Target, a RES domain-containing protein from Gammaproteobacteria: MICYRIAPKKHNDISSALTGLGGLYAMGRWHFIGKPVVYTASSRSLAMLERLVNDTTDILSTNLSVTTIQIPDDLRIKRLVASELPIAWDDHPYINDTQAIGSHWLNSLESAVLQVPSSLCHDEYNFLINPAHPDCNQIKCIDSKDFFYPNRLAIKL

Starting binder, a nanobody (VHH): EVQLVESGGGLVQPGGSLRLSCAASGRTFSIYGMGWFRQAPGQEREFVALIKWKDGFTDYSDSAKGRFTISRDNAKNTVYLQMNSLKPEDTGVYFCAAMLPGLENDTYWGQGTQVTVSS

Computed backbone of the complex, before any changes:
């Protein structure tokens, strides 16, 4: 399967897109600080929306890239469904309970990939990748291209 | 933007205690959490402790658990790190961090305060 990551270009090329080093210094919806983790989206448009709603307006002028990530079809993926999540799982700012769920998954090494519902588009998914999992060596960043938000977004925002 | 000023570092003997302070100023209304990282010479910066601003939830690295306590004073936009039972391996520059709920580049850093644990 294919998923996508939009991130600052200097940390998001073929060699760096899957390192997950940002998780050492920042937390997210599905992790506490201190472990490498990679956030991806099921589509480029979802990745674009997630950057826009989570980042400052400076993201419109940031040098970004979109990376294409290939996950082998036979790789185990742990899947969370929205009906099994805490009632406020999609709140902003994100809650402790989703961070605990994702951090438990990271620590357990039960799979290289965790599928979660998108907080923006509930029928779409994010795929978290654990760089520390042995199966992560089968996951590939297969493309990296410069990405810029359309100037029409800057005018509207 | 958020400005962070650390204080309270110094030289202390093994087994001693220090209390670090970090005051936040500027656009502080969006802070999701504050915390501490440390960096020994030649090493990468590592997480020590975090406190969330709204509910007071705390998290600690394994090396900090049981010895360090993070606390906050929301009225002063200040976070504290009480460090007890200090060891030589705790030596390093301690950086205050203010975390917004965004992606990895939404963390603001202070200038750091030196903590040295030696006899």
């Amino acid at each position: 399967m294919i998923c996508y990551r939009i991130a600052p270009k200097k940390h998001n090329d073929i060699s760096s897109a899957l390192t997950g080093l940002g998780g050492l210094y920042a937390m997210g919806r599905w992790h506490f600080i201190g472990k490498p983790v990679v956030y991806t989206a099921s589509s480029r448009s979802l990745a674009m929306l997630e950057r826009l709603v989570n980042d400052t307006t400076d993201i419109l002028s940031t040098n970004l890239s979109v990376t294409t990530i290939q996950i082998p079809d036979d790789l185990r993926i742990k899947r969370l469904v929205a009906s099994e999540l805490p009632i406020a799982w999609d709140d902003h700012p994100y809650i402790n309970d989703t961070q605990a769920i994702g951090s438990h998954w990271l620590n357990s090494l039960e799979s290289a990939v965790l599928q979660v519902p998108s907080s923006l588009c509930h029928d779409e998914y994010n795929f978290l990748i654990n760089p520390a999992h042995p199966d992560c060596n089968q996951i590939k960043c297969i493309d990296s291209k410069d990405f810029f938000y359309p100037n029409r977004l800057a005018i509207k925002l | 933007e958020v400005q962070l000023v650390e204080s309270g570092g110094g030289l202390v003997q093994p087994g001693g205690s220090l209390r670090l302070s970090c005051a936040a100023s500027g656009r502080t209304f969006s802070i999701y959490g504050m915390g501490w990282f440390r960096q020994a010479p030649g090493q990468e910066r590592e997480f020590v402790a975090l406190i969330k601003w709204k509910d007071g939830f705390t998290d600690y690295s394994d090396s900090a658990k049981g010895r360090f306590t993070i606390s906050r004073d929301n009225a002063k936009n200040t976070v504290y790190l009480q460090m007890n039972s200090l060891k030589p391996e705790d030596t390093g520059v301690y950086f205050c961090a203010a975390m917004l709920p965004g992606l990895e580049n939404d963390t603001y850093w202070g200038q750091g305060t030196q903590v040295t644990v030696s006899s």

The site combined a largely hydrophobic patch (target Tyr25, Met27, Phe32 and Ile33), a loop running from target His92 through Tyr94 toward the polar Asn96 and Gln99, and a charged region around target Arg5, Glu50, Arg51 and Asp55. All three CDRs of the starting nanobody touched it, while its framework residues Phe37, Phe47 and Trp109 together covered target Tyr25 and Ile33.

All structures and binding outcomes here were computed, not measured. Numbering is sequential along each chain rather than by an antibody scheme. Every swap was in the binder, and each variant was built on and compared with the baseline, the best design up to that point.

## Variant 1: framework position 59

Asp59→Glu left the prediction about level, and the baseline stayed. Aspartate had only grazed target Phe32, whereas the longer glutamate rested against it. That closer contact brought no evident benefit.

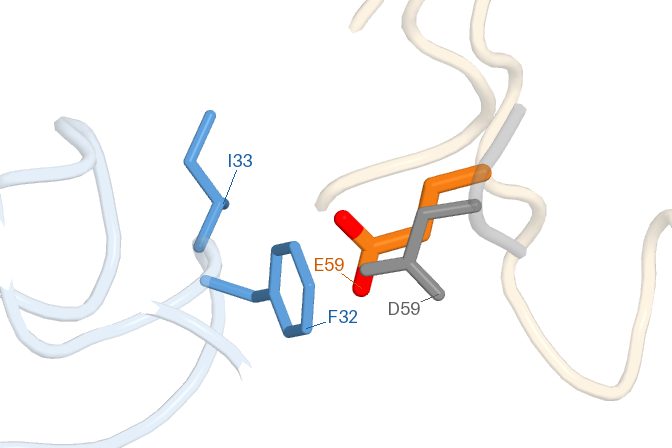
Asp59→Glu near target Phe32 and Ile33, with the old side chain in gray, the new one in orange and target residues in blue. Each close-up shows one of several predicted models, with close polar atoms joined by dashes; the description keeps to bonds found in a majority of the models.

## Variant 2: CDR2 position 55

Asp55→Leu ranked far worse and was dropped. The aspartate had hydrogen-bonded to target Asn96, and with leucine the nanobody could not be placed reliably. A purely hydrocarbon side chain probably suited this polar neighbourhood poorly.

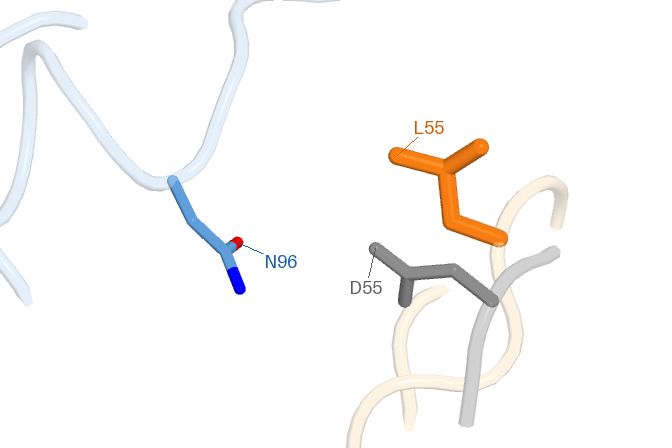
Asp55→Leu beside target Asn96.

## Variant 3: positions 55 and 104

Asp55→Tyr in CDR2 with Glu104→Asp in CDR3 came out behind in the prediction and was not kept. Tyrosine gave up the hydrogen bond to target Asn96 and found no steady partner. Asp104 retained the salt bridge to target Arg5 and added one to Arg51, but no longer lay against Gly22.

Elsewhere, binder Lys54 met target Pro93, and binder Phe57 left target Phe32. The CDR2 losses may have outweighed the new charge pair, though neither swap was tested alone.

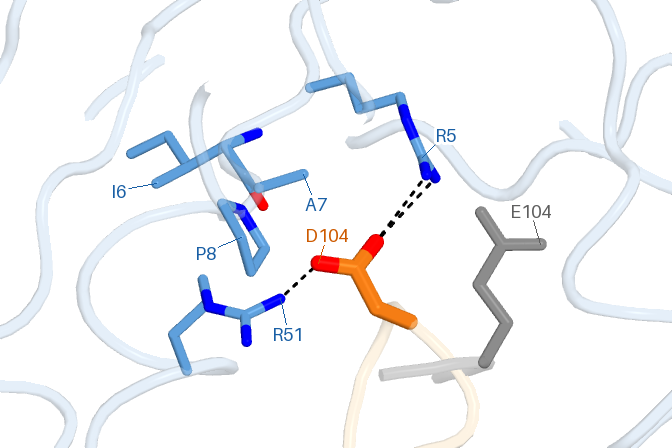
Glu104→Asp near target Arg5, Pro8 and Arg51, with the old binder laid onto the new pose.

## Variant 4: positions 52 and 105

With Lys52→Ser in CDR2 and Asn105→Phe in CDR3, the modelled interaction got much weaker, and both were discarded. Lys52 had hydrogen-bonded to target Asn96 and Gln99, while Asn105 had just brushed target Pro8. No dependable structure of the complex emerged. Serine may have been too short to reach the amides, or phenylalanine too bulky for the loop.

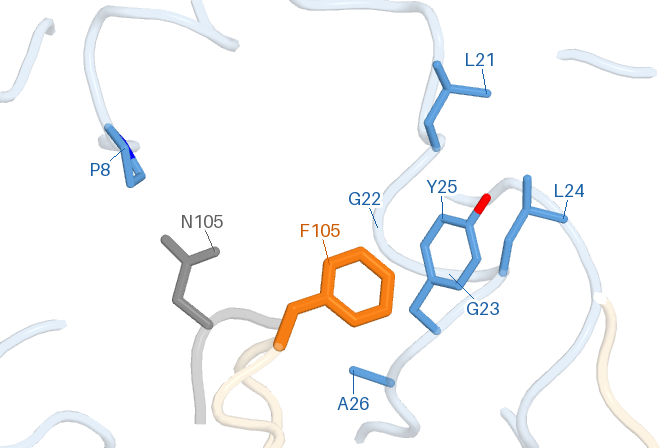
Asn105→Phe near target Pro8, Gly22 and Tyr25, with the variant laid onto the earlier pose.

## Variant 5: CDR1 position 32

Tyr32→Lys fell far behind in the prediction, leaving the baseline unchanged. Tyrosine had lain against target Met27, Pro93 and Tyr94 and hydrogen-bonded to the Tyr94 backbone. The lysine variant had no trustworthy binding arrangement, plausibly because it brought a charge onto a mostly nonpolar surface.

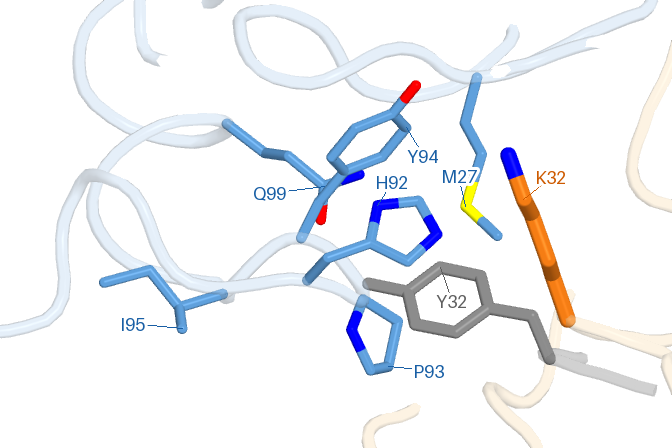
Tyr32→Lys among target Met27, Pro93 and Tyr94.

## Variant 6: CDR2 position 55

Asp55→Ile made the modelled interaction much weaker and was set aside. Isoleucine could not reproduce the hydrogen bond to target Asn96, and the nanobody's placement became uncertain. The matching result with leucine suggested that the trouble lay in replacing a small polar group with an aliphatic one, whatever its branching.

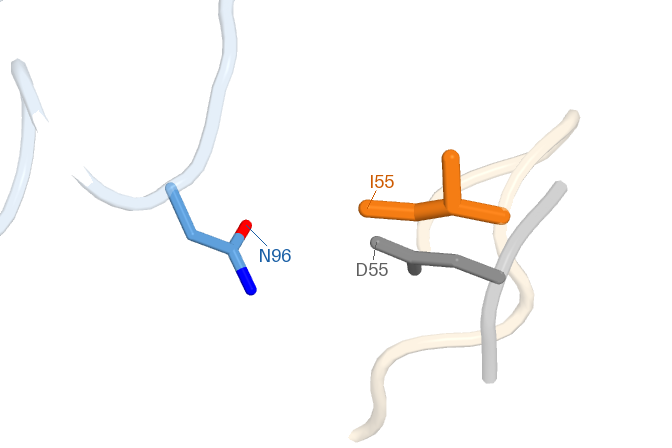
Asp55→Ile beside target Asn96.

## Variant 7: positions 57 and 99

Phe57→Ser in CDR2 plus Met99→Asn in CDR3 ranked worse, so neither was retained. Phe57 had covered target Phe32 and Asn96, but serine scarcely reached Asn96. Met99 had rested on target Met27 and Ile33, whereas asparagine touched Ala26.

The nanobody shifted: its Lys54 reached target Pro93, its Tyr32 lost the bond to target Tyr94, and its Pro101 left target His92. Reduced hydrophobic coverage was a likely cause, but the cost could not be divided between the swaps.

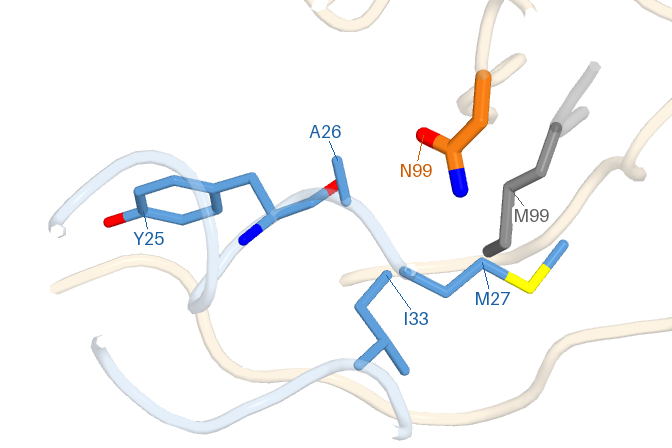
Met99→Asn near target Ala26, Met27 and Ile33.

## Variant 8: CDR1 position 32

Tyr32→Ile came out ahead in the prediction and became the baseline. Isoleucine kept the contacts with target Met27, Pro93 and Tyr94, without the hydrogen bond to the Tyr94 backbone. Binder Leu50 also gained contact with target Ile33, and binder Lys54 with target Pro93. Taken with the lysine result, this suggested that nonpolar fit mattered more here than hydrogen bonding.

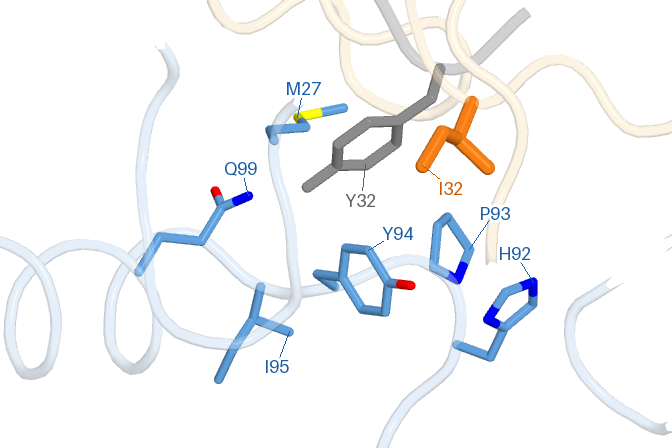
Tyr32→Ile among target Met27, Pro93 and Tyr94.

## Variant 9: positions 33 and 101

Combining Gly33→Tyr in CDR1 with Pro101→Asp in CDR3 weakened the modelled interaction, and the baseline stood. Where glycine had hardly touched target Met27, tyrosine pressed against Met27 and Ile33 and hydrogen-bonded to the Tyr25 backbone. Pro101 had contacted target Asn54 and His92; aspartate kept only His92, adding a hydrogen bond to it.

However, binder Ile32 lost its hold on target Met27, Pro93 and Tyr94. The new contacts may have come at the expense of more useful ones.

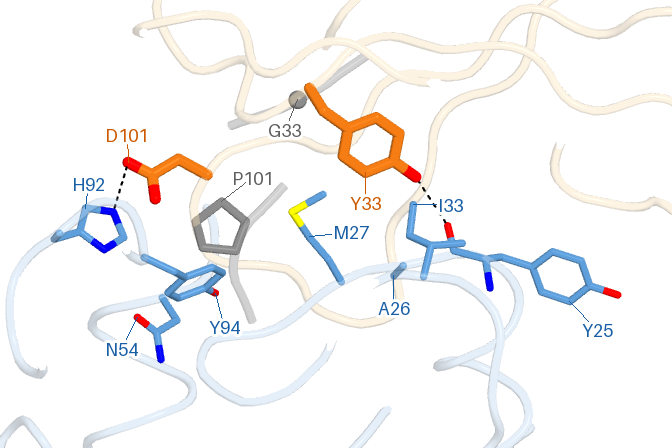
Pro101→Asp and Gly33→Tyr with target Tyr25, Met27, Ile33, Asn54 and His92.

## Variant 10: positions 57 and 104

Phe57→Gly in CDR2 together with Glu104→Asp in CDR3 ranked far worse and went no further. In the baseline, Phe57 leaned on target Asn96, and Glu104 formed salt bridges with target Arg5 and Arg51 while touching Tyr39. The variant could not be positioned with confidence. Removing the ring may have cost packing and loosened CDR2, although the shorter acid could also have contributed.

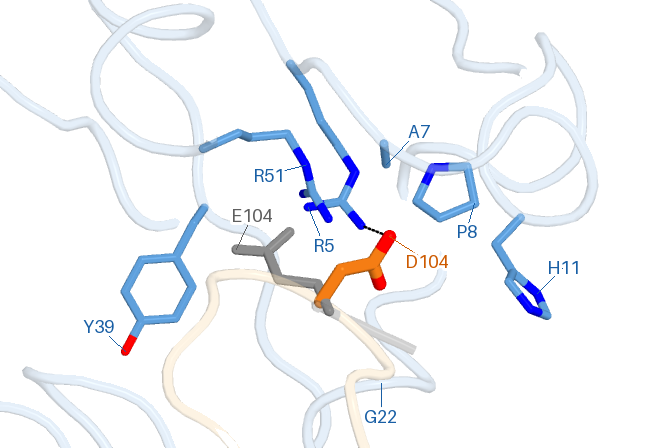
Glu104→Asp near target Arg5, Tyr39 and Arg51.

## Variant 11: CDR3 position 105

With Asn105→Gly, the modelled interaction got stronger, and the swap joined Ile32 in the baseline. Asparagine had sat against target His11 and Gly22, whereas glycine only skimmed target Ala26, Met27 and Gly28. Binder Asp55 regained its hydrogen bond to target Asn96, and binder Lys54 left target Pro93. Glycine's own contacts did not explain the gain; its backbone freedom may have let CDR3 settle better.

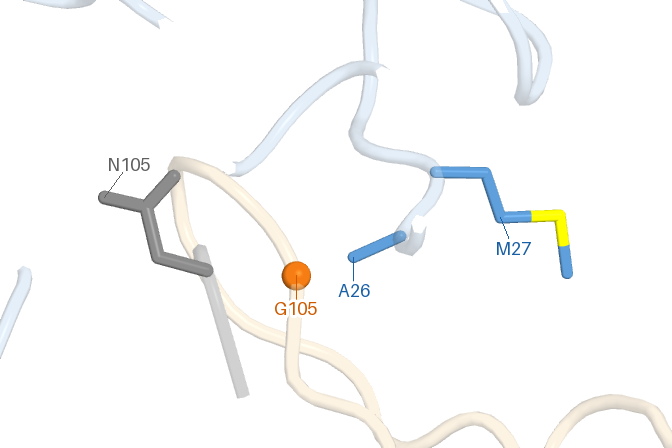
Asn105→Gly near target Ala26 and Met27, with the old binder laid onto the new pose.

## Variant 12: CDR3 position 104

Glu104→Pro ranked about the same, so glutamate stayed. Proline gave up the salt bridges to target Arg5 and Arg51, kept contact with Tyr39 and added Gly22 and Ala26. Binder Ser30 and Lys54 reached target Thr56 and Pro93, respectively, and binder Lys52 hydrogen-bonded to the target Tyr94 backbone. These gains apparently offset the lost charge pairing.

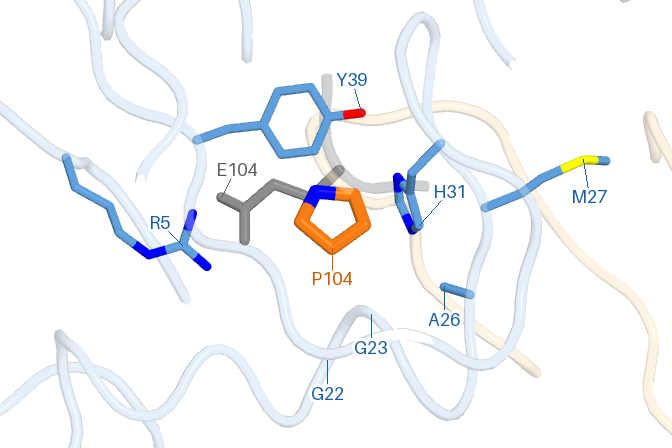
Glu104→Pro near target Arg5, Gly22, Ala26 and Tyr39.

## Variant 13: positions 102 and 104

The CDR3 swaps Gly102→Ala and Glu104→Asn came out behind in the prediction and were dropped. Alanine preserved the backbone hydrogen bond to target Tyr94. Asparagine lost the salt bridges to target Arg5 and Arg51 and the Tyr39 contact, merely grazing Pro8 and Arg51. Binder Asp55 also lost its bond to target Asn96. Unlike proline, asparagine seemed to offer little in exchange, though a cost from alanine could not be excluded.

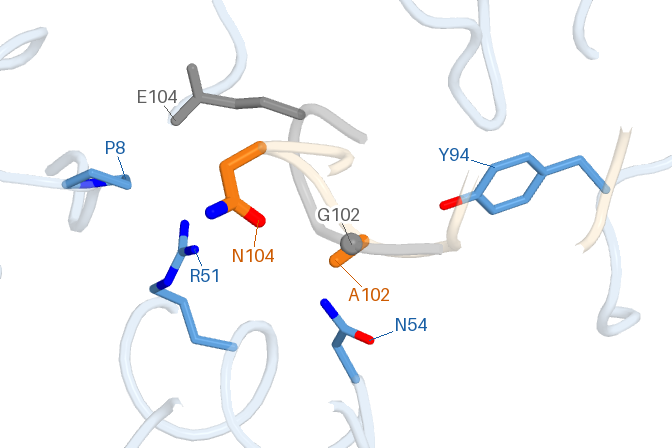
Glu104→Asn and Gly102→Ala with target Pro8, Arg51, Asn54 and Tyr94, the old binder laid onto the new pose.

## Variant 14: positions 103 and 108

The CDR3 swaps Leu103→Ile and Tyr108→Phe ranked better, and both entered the baseline. Isoleucine kept leucine's contacts with target Tyr39 and Glu50, added Arg51, and made a hydrogen bond from its backbone to target Asp55. Tyr108 had brushed target Asp58, while phenylalanine had no consistent partner. Branching nearer the backbone may have seated residue 103 better, but neither swap could be credited alone.

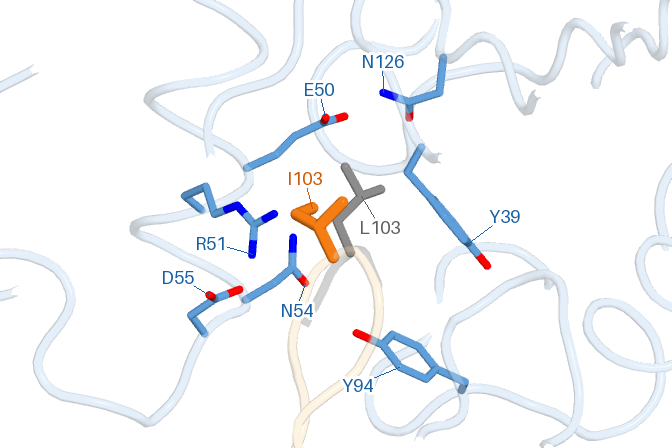
Leu103→Ile among target Tyr39, Glu50, Arg51 and Asp55.

## Variant 15: CDR3 position 107

Thr107→Asn made no appreciable difference to the prediction and was not adopted. Both residues hydrogen-bonded to the backbone of target Tyr25, which may explain the tolerance. Binder Lys52 and Asp55 lost, respectively, their packing and hydrogen bond with target Asn96, and binder Ile103 left target Arg51, so those particular contacts did not appear indispensable.

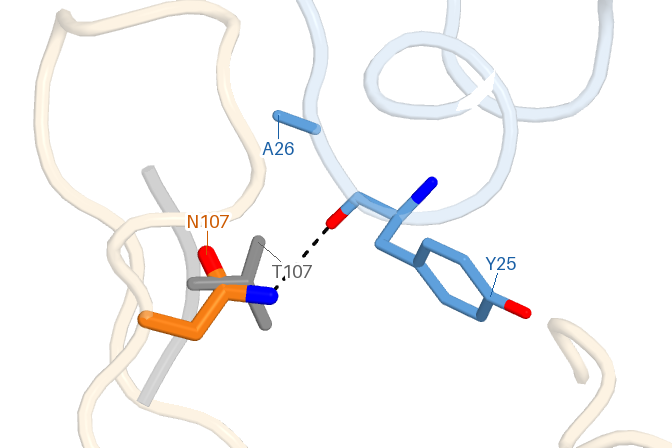
Thr107→Asn beside target Tyr25 and Ala26.

## Variant 16: CDR3 position 105

After Gly105→Glu, the modelled interaction got weaker, so glycine remained. Glutamate replaced glycine's faint contacts with packing against target Pro8 and a salt bridge to Arg51, and binder Glu104 reached target Gly22.

Meanwhile, binder Met99 left target Met27, binder Gly102 lost its backbone bond to target Tyr94, and binder Ile103 left target Glu50. Accommodating the side chain probably pulled the rest of CDR3 out of place.

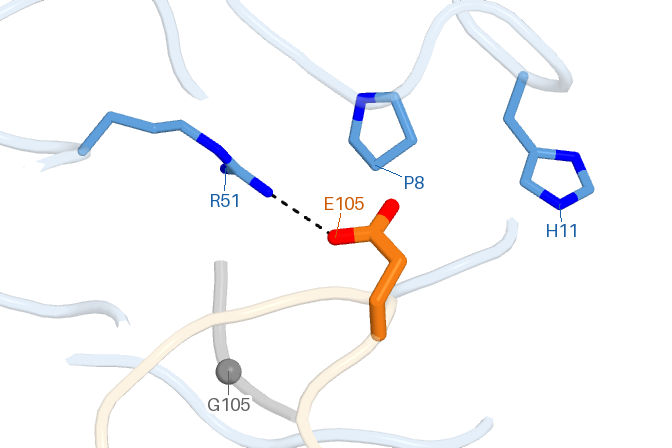
Gly105→Glu near target Pro8, His11 and Arg51, with the old binder laid onto the new pose.

## Variant 17: positions 57 and 105

Phe57→Val in CDR2 with Gly105→Pro in CDR3 came out far behind in the prediction and was discarded. Valine lost the ring's contact with target Phe32 and hardly reached Asn96. Proline lay against target His11, away from glycine's neighbours.

Binder Pro101 gained target Asn54, but binder Lys52 stopped packing against target Asn96, binder Asp55 lost its bond there, and binder Met99 left target Met27. A smaller side chain in CDR2 and a stiffer CDR3 could each have contributed.

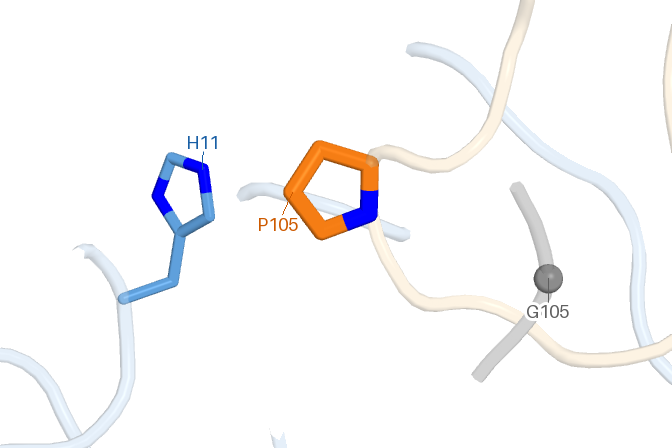
Gly105→Pro beside target His11, with the old binder laid onto the new pose.

## Variant 18: CDR3 position 99

Met99→Ile left the modelled interaction essentially unchanged, and methionine was kept. Both side chains rested on target Met27 and Ile33, suggesting that this patch accepted hydrophobic residues of different shapes.

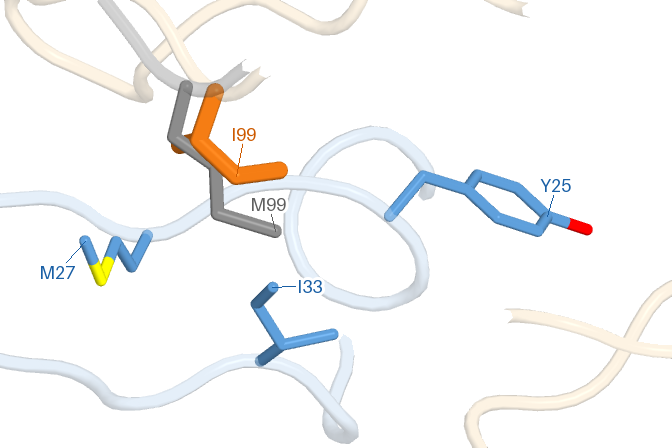
Met99→Ile near target Tyr25, Met27 and Ile33.

## The resulting design

The best design overall was variant 14, carrying Tyr32→Ile, Leu103→Ile, Asn105→Gly and Tyr108→Phe. It ranked far better than the starting nanobody, and its interface was predicted with confidence.

Final sequence: EVQLVESGGGLVQPGGSLRLSCAASGRTFSIIGMGWFRQAPGQEREFVALIKWKDGFTDYSDSAKGRFTISRDNAKNTVYLQMNSLKPEDTGVYFCAAMLPGIEGDTFWGQGTQVTVSS

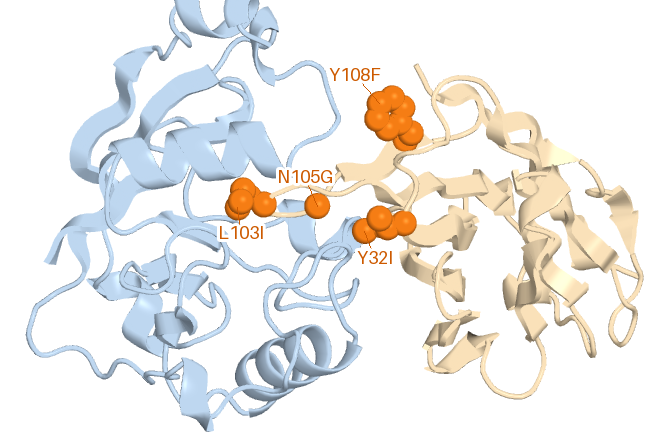
The whole final complex, with the target in pale blue, the binder in pale orange and the side chains that differ from the start as orange spheres.

The predictions favored a binder that covered the target's nonpolar surface: isoleucine at 32 against target Met27, Pro93 and Tyr94, and methionine or isoleucine at 99 against target Met27 and Ile33. Binder Phe37, Phe47 and Trp109 extended that coverage but were never varied. In CDR2, the preferred set was Lys52, Asp55 and Phe57 around target Asn96, although positions 52 and 57 were changed only in paired swaps.

In CDR3, the predictions favored glycine at 105 and, alongside Phe108, isoleucine at 103, with the backbone of binder residues 102 and 103 bonded to target Asn54, Tyr94 and Asp55. Position 104 accepted either glutamate, pairing with target Arg5 and Arg51, or a well-packed proline. Threonine and asparagine served similarly at 107.

The clearest things to avoid were lysine at 32, aliphatic residues at 55 and glutamate at 105. Smaller residues at 57, and aspartate or asparagine at 104, appeared only in pairs that ranked worse. More broadly, the predictions disfavored new salt bridges or hydrogen bonds that came with a loss of existing hydrophobic packing.